# Fitting a nanobody to ribosome-binding factor A

How do you hold on to a surface that is both charged and greasy? On this face of ribosome-binding factor A, from a Gammaproteobacteria bacterium, glutamate-rich helices lie beside strands that mix hydrophobic and charged side chains. Whatever covers those groups must repay them for the water they lose.

Our target is: MSREYPRKLRVAAELQRVANELLAHDINDPRLAGVRISAVELSGDLSIARLYFNTLDPDDDPEPIETAFERASGFFRSRLGRAVQLRRVPELSFIQDLGPRRGFELTHLIDELVEDEQSAEDEDRAEEQ

Our starting nanobody is: QVQLVESGGGSVQAGGSLRLSCAASGRTFSIAYMAWFRQAPGKERENVAVIDWFDGTAYYAESVKGRFTISRDNAKNTVYLQMNSLKPEDTAVYYCAALNNVGPRIRPAGAYRYWGQGTQVTVSS

Backbone model:
Amino acid sequence: MSREYPRKLRVAAELQRVANELLAHDINDPRLAGVRISAVELSGDLSIARLYFNTLDPDDDPEPIETAFERASGFFRSRLGRAVQLRRVPELSFIQDLGPRRGFELTHLIDELVEDEQSAEDEDRAEEQ
Amino acid sequence: QVQLVESGGGSVQAGGSLRLSCAASGRTFSIAYMAWFRQAPGKERENVAVIDWFDGTAYYAESVKGRFTISRDNAKNTVYLQMNSLKPEDTAVYYCAALNNVGPRIRPAGAYRYWGQGTQVTVSS
């Protein structure tokens, strides 16, 4: 397998690891205490990285956390760009992930109203072998 | 803070087509999903279609599946709803909405954080 073929997966994993190290060791903002990055996705052209975050309580208002990430975005971009050595550092998007338990509760309610169908577009995401 | 502006509503005969647009501005980096809702007179606001802002994956209510298509243009921060084979029961105010977290694909209106002002679609028989 060529290193180029799974590059997006390796870069996403490295971004997640480094982002969590920064949150644990280099970020002192109390709004980000207890926040962890659960996954990273890269756009097809690598211009955007979506970093999914969890909180200890998924019912907490995420706005202070979103504001803290926005203010720290330049710091994150600088450190993440150095760690993965991309030609162009992606723009960062921080999105709350509600987690399995809360997602299960909402999915159960919605499934009573609408069938859930997977589409071929999920296979078109830039995950190549 | 995200601002949403809909356009493209109007009147059309049954069987006709309309294309709605929703332009997003502001903190668009915080958007996870964009959605279209509609509200007919005397009814609750209902989800019509949802698109994942990041990868473009689309989800539809059963009542519009096969007739409506949601799509996005990332360069313009704009989401579209192409409505084909319109029926009188599609008459409603259509709203654009945005959601800032991930979870179930179709969620009730109360889960959505940002809303447009709405655009009227009228389908006459």

Every structure is computed, and every effect comes from comparing predicted interfaces, with nothing measured. Numbering runs sequentially along each chain, without an antibody scheme. Swaps are always in the binder, and each variant is built on and compared with the reference, the best design so far. We begin with a reference that the model cannot place reliably.

## R27A and R113Y

We swap R27A in CDR1 and R113Y in CDR3, and the variant ranks lower. Two positive charges go, which might matter near acidic helices, but neither design docks convincingly enough to tell.

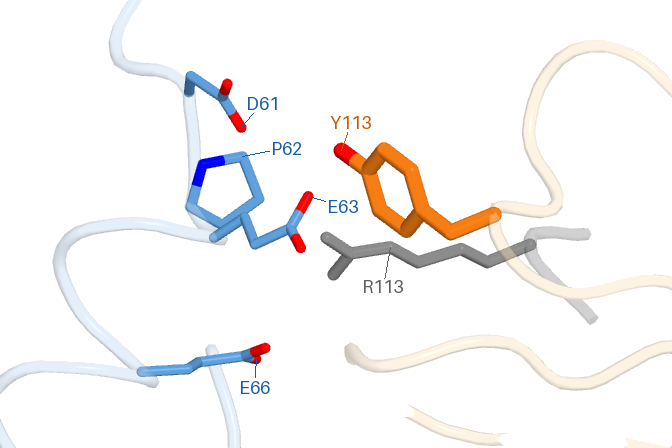
R113Y near target D61, E63 and E66, with the old side chain gray, the new one orange and target residues blue. These views use one predicted model apiece and draw its polar contacts as dashes; the text follows the consensus of the predictions, so the two can differ.

## F54N, P104L and P108L

With F54N in CDR2 and P104L and P108L in CDR3, the predicted effect is negative. Losing an aromatic ring and two loop-stiffening prolines could be costly, though the placement remains too uncertain to show how.

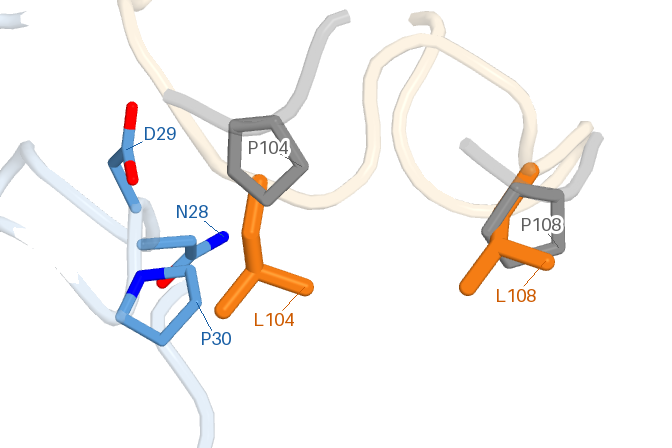
P104L and P108L with target N28, D29 and P30.

## N101D, V102F and R113T

Three CDR3 swaps, N101D, V102F and R113T, are predicted to diminish binding. The loop becomes more negative and gains a ring, but we still have no trustworthy contacts to interpret.

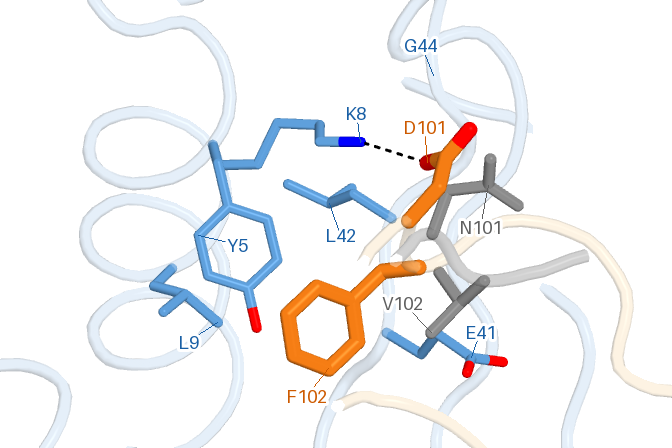
V102F and N101D with target K8, L9, E41 and L42.

## Y59I

Y59I, in CDR2, ranks about level with the reference. Trading an aromatic side chain for a branched one leaves the docking unresolved.

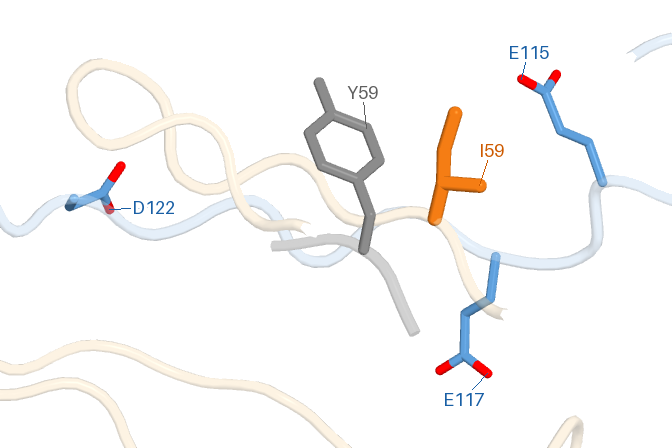
Y59I with target E115, E117 and D122.

## S30N, A32R and R113P

Combining S30N and A32R in CDR1 with R113P in CDR3 gives a lower rank. Again no dependable pose emerges. Every variant replacing binder R113 has fallen, but always with other swaps alongside.

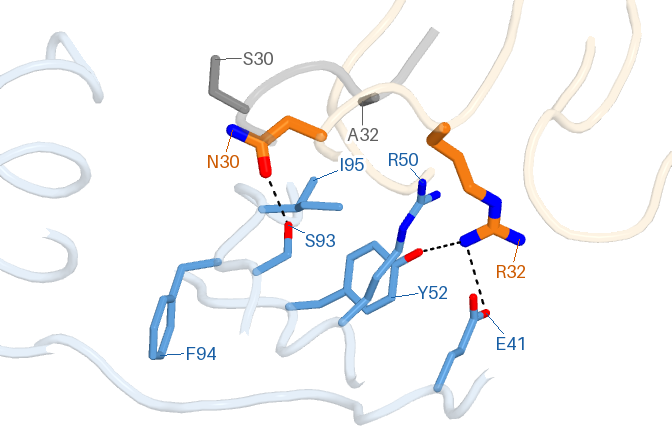
A32R and S30N with target E41, R50, Y52 and I95.

## D55N

D55N, in CDR2, is predicted to boost binding greatly, and it becomes the reference. A defined pose appears, with binder N55 hydrogen-bonding to E41 on a target strand. Aspartate and asparagine are nearly the same size, so charge is the likely explanation: a carboxylate would repel the glutamate, whereas an amide can donate a hydrogen bond to it.

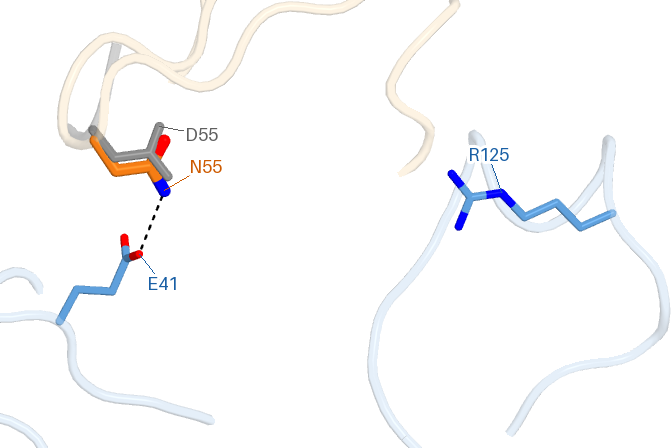
D55N with target E41 and R125.

## F29Y, Y59W and P104I

Next come F29Y in CDR1, Y59W in CDR2 and P104I in CDR3, and the predicted effect is strongly negative. In the reference, binder F29 nestles against target I48, L92 and S93, P104 rests on target R102, and Y59 has no consistent partner. Now the pose dissolves. A hydroxyl may sit badly in that largely greasy patch, but any of the swaps could be responsible.

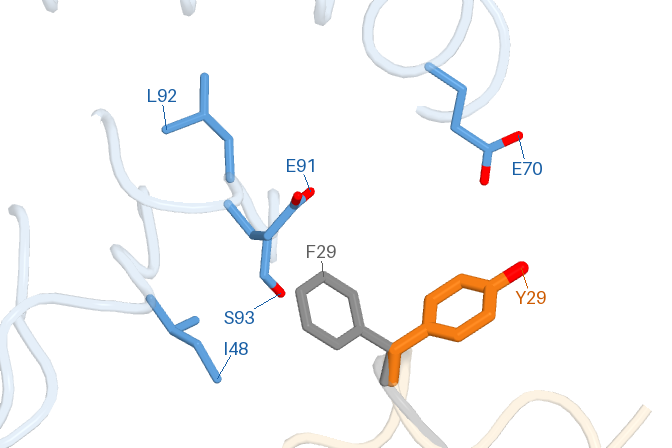
F29Y on the earlier pose, with target I48, L92 and S93.

## F29T, D52N and G103P

F29T, D52N and G103P, one in each CDR, rank far lower, and the docking turns uncertain. Threonine cannot cover what the F29 ring covers, and proline restricts the backbone where G103 grazes target L98 and G99. Binder D52 lies near target E41 but also forms a salt bridge with target R50, so neutralizing this aspartate may sacrifice an attraction along with a repulsion.

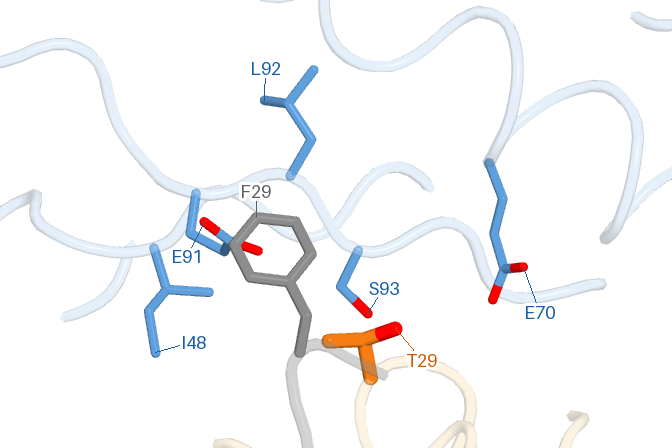
F29T with target I48, L92 and S93.

## S30L, P104Q and R105D

S30L in CDR1, with P104Q and R105D in CDR3, ranks higher, and we carry all three forward. Binder S30 only brushes target I95, while L30 leans on helix residue E66. Q104 exchanges proline's contact with target R102 for a light touch on L98, and position 105 has no steady partner either way.

The pose also shifts. Binder F29 gives up its packing against target I48, L92 and S93, while binder R27 gains a salt bridge to E63 and a hydrogen bond to T67. The benefit may come from this closer engagement of the helix, and we cannot assign it to one swap.

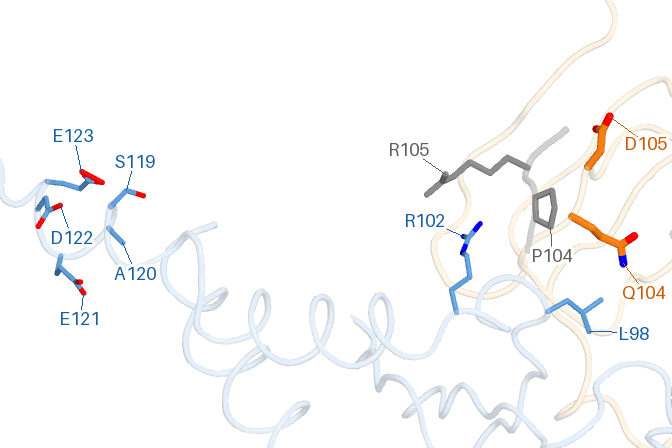
P104Q and R105D with target L98, R102 and the S119–E123 stretch.

## D52S, F54I and N101D

D52S and F54I in CDR2, plus N101D in CDR3, are predicted to diminish binding sharply. In the reference, binder D52 pairs with target R50, F54 spreads across E41, L42, S43, I48 and R50, and N101 lies against Q96 and L98. The variant has no reliable placement, plausibly because it loses both the charge pair and the broad ring.

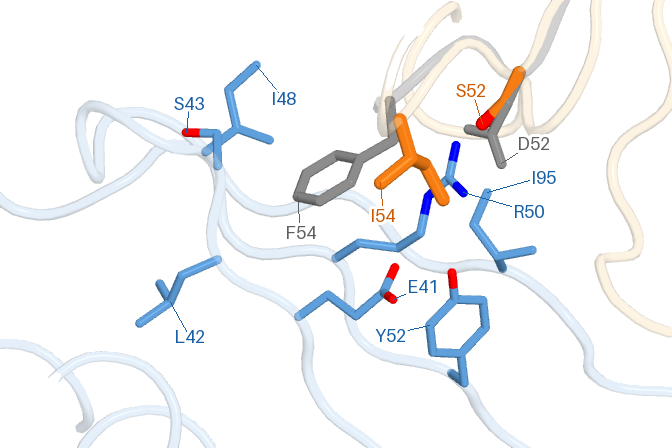
F54I and D52S on the earlier pose, with target E41, I48 and R50.

## N101F

On its own, the CDR3 swap N101F has a negative predicted effect. Phenylalanine meets target Q96 and L98 just as asparagine does, so the contacts do not explain the drop. Perhaps this spot suits a smaller, polar side chain.

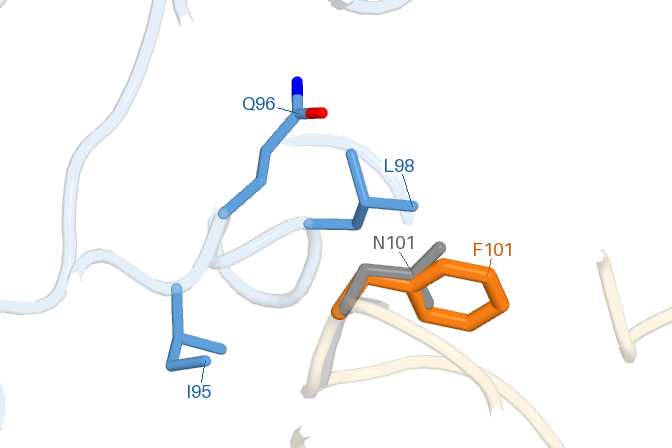
N101F with target I95, Q96 and L98.

## R27K, N101Q and V102P

With R27K in CDR1 and N101Q and V102P in CDR3, the rank falls a long way, and the model can no longer settle on a pose. Binder R27 had bridged to target E63 and E70, and N101 had rested on Q96 and L98. Binder V102 had made backbone-to-backbone hydrogen bonds with those same two residues. Proline lacks the amide hydrogen such pairing needs, making it a suspect, though not an isolated one.

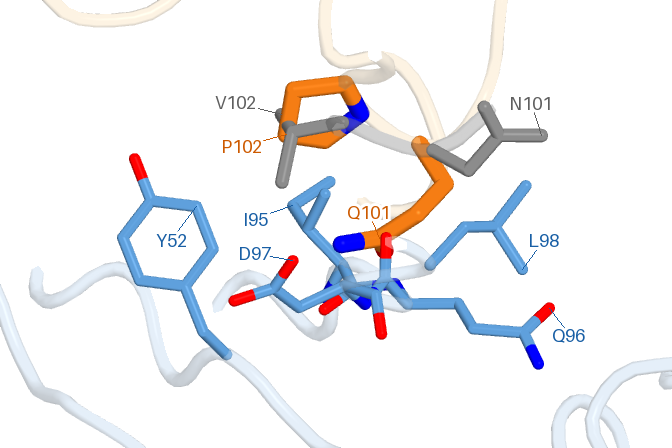
V102P and N101Q on the earlier pose, with target Y52, Q96 and L98.

## F29W and V102R

F29W in CDR1 and V102R in CDR3 are predicted to boost binding, giving us a new reference. Binder F29 lies against target E70 and F94. Tryptophan extends that packing to E66 and S93 and adds a hydrogen bond to E70, which its ring NH can supply, although a backbone bond to F94 goes. Binder R102 keeps valine's backbone pairing and its contact with target Y52 and D97, and adds a salt bridge to D97.

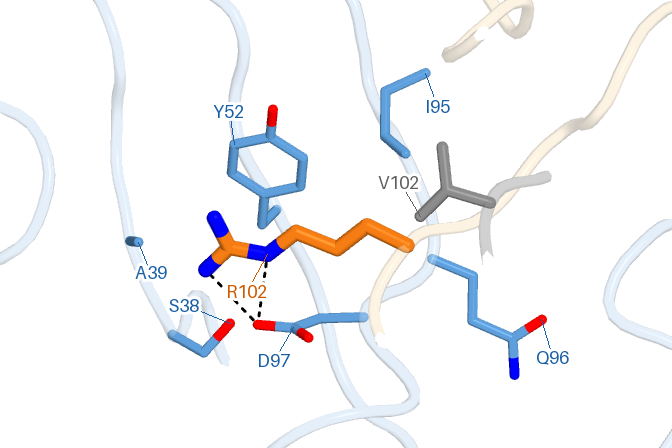
V102R with target Y52, Q96 and D97.

## A58T and R102V

Now we make A58T in CDR2 and R102V in CDR3, and the predicted effect is neutral. Binder position 58 stays without a steady partner. Valine loses the salt bridge to target D97 but keeps the backbone bonds and touches I95. This suggests the bridge is dispensable, and that W29 may account for much of the preceding gain.

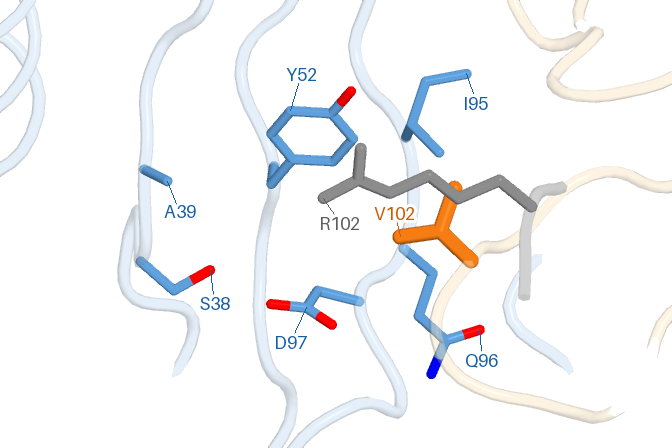
R102V with target Y52, I95 and D97.

## N100F

A single CDR3 swap, N100F, ranks far lower. Asparagine hydrogen-bonds to target E66, whereas phenylalanine merely skims E66, I95 and Q96. The pose moves, costing binder R27 its packing against target T67 and E70, and W29 its packing against E66. A bulky ring with no donor probably both deprives the glutamate of a partner and dislodges CDR1.

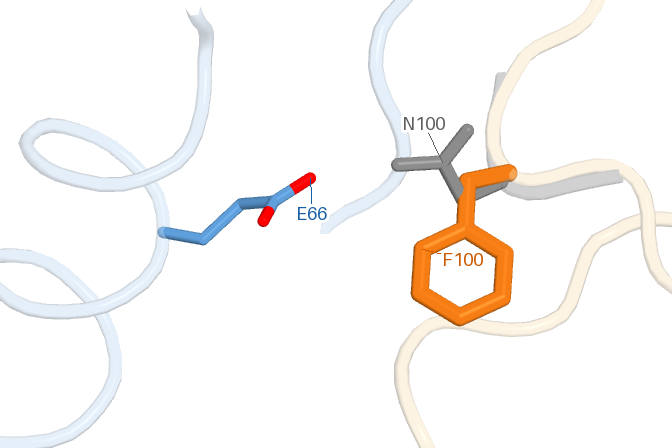
N100F with target E66.

## N101S and R102V

Pairing N101S with R102V in CDR3 leaves the rank essentially unchanged. Serine keeps asparagine's contacts with target Q96 and L98, and valine preserves the backbone bonds without the D97 salt bridge. A small polar residue seems sufficient at binder position 101.

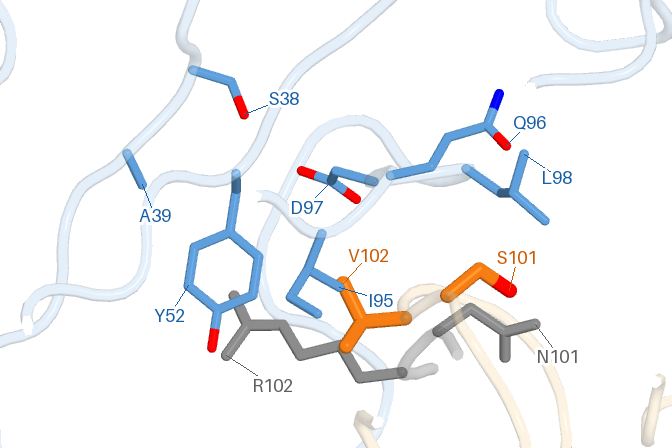
R102V and N101S with target Y52, Q96, D97 and L98.

## A58T, N101S and R102V

A58T in CDR2, together with N101S and R102V in CDR3, is predicted to leave binding much as it is. Binder T58 finds no lasting contact, while S101 and V102 still lie along target Q96 to L98. The backbone pairing again survives the change of side chains.

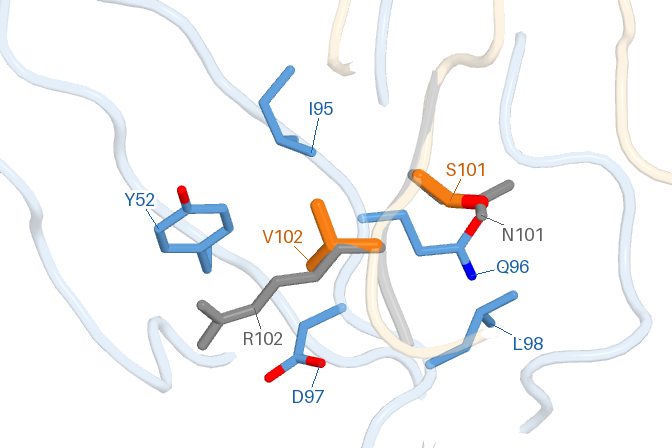
R102V and N101S with target Y52, I95, Q96, D97 and L98.

## R27K, W53E and G103I

For R27K, W53E and G103I, spanning all three CDRs, the predicted effect is heavily negative. Binder R27 holds target T67 and E70, but lysine only grazes E63. Position 53 stays marginal to target R50. I103 presses against target L98, R101 and R102, which glycine hardly reaches, and binder N101 gains a hydrogen bond to Q96. Meanwhile, binder W29 loses its packing against target E66, S93 and F94. The added CDR3 contacts apparently cannot offset a loosened CDR1.

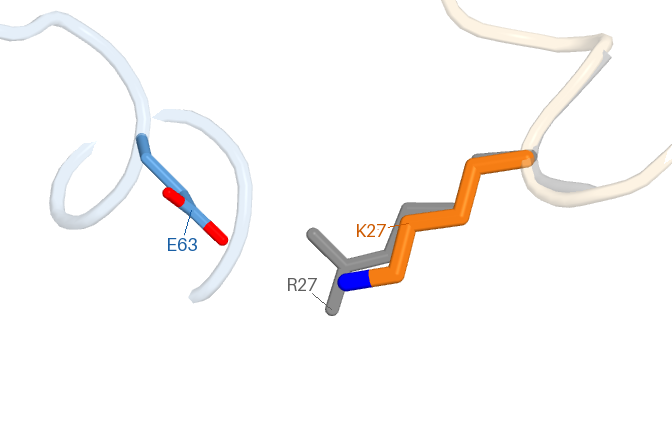
R27K with target E63.

## The resulting design

The best design overall carries F29W, S30L, D55N, V102R, P104Q and R105D. It ranks far higher than the start and has a confidently predicted interface.

Its sequence is: QVQLVESGGGSVQAGGSLRLSCAASGRTWLIAYMAWFRQAPGKERENVAVIDWFNGTAYYAESVKGRFTISRDNAKNTVYLQMNSLKPEDTAVYYCAALNNRGQDIRPAGAYRYWGQGTQVTVSS

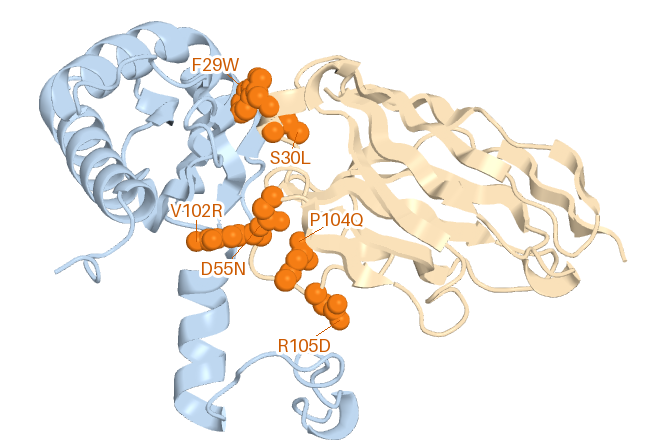
The whole complex, with the target pale blue, the binder pale orange and side chains that differ from the start as orange spheres.

## What this target wants

Along the target's acidic D61–E70 stretch, the predictions favor positive charges and hydrogen-bond donors. Binder R113 pairs with D61, E63 and E66, R27 holds T67 and E70, and the compact amide of N100 meets E66. Tryptophan at binder position 29 spans helix and strand, offering both surface and a donor.

Across the strands, they favor an aromatic ring at binder position 54, an aspartate at 52 facing target R50, and a neutral amide at 55, although its bond to target E41 does not persist in the final model. CDR3 needs a backbone able to pair with target Q96 and L98, with valine or arginine at binder position 102 and asparagine or serine at 101.

The clearest things to avoid, by these predictions, are aspartate at binder position 55 and phenylalanine at 100 or 101. Proline at 102, lysine at 27 and the loss of D52, F54 or R113 also look unfavorable, but that evidence comes only from combined swaps.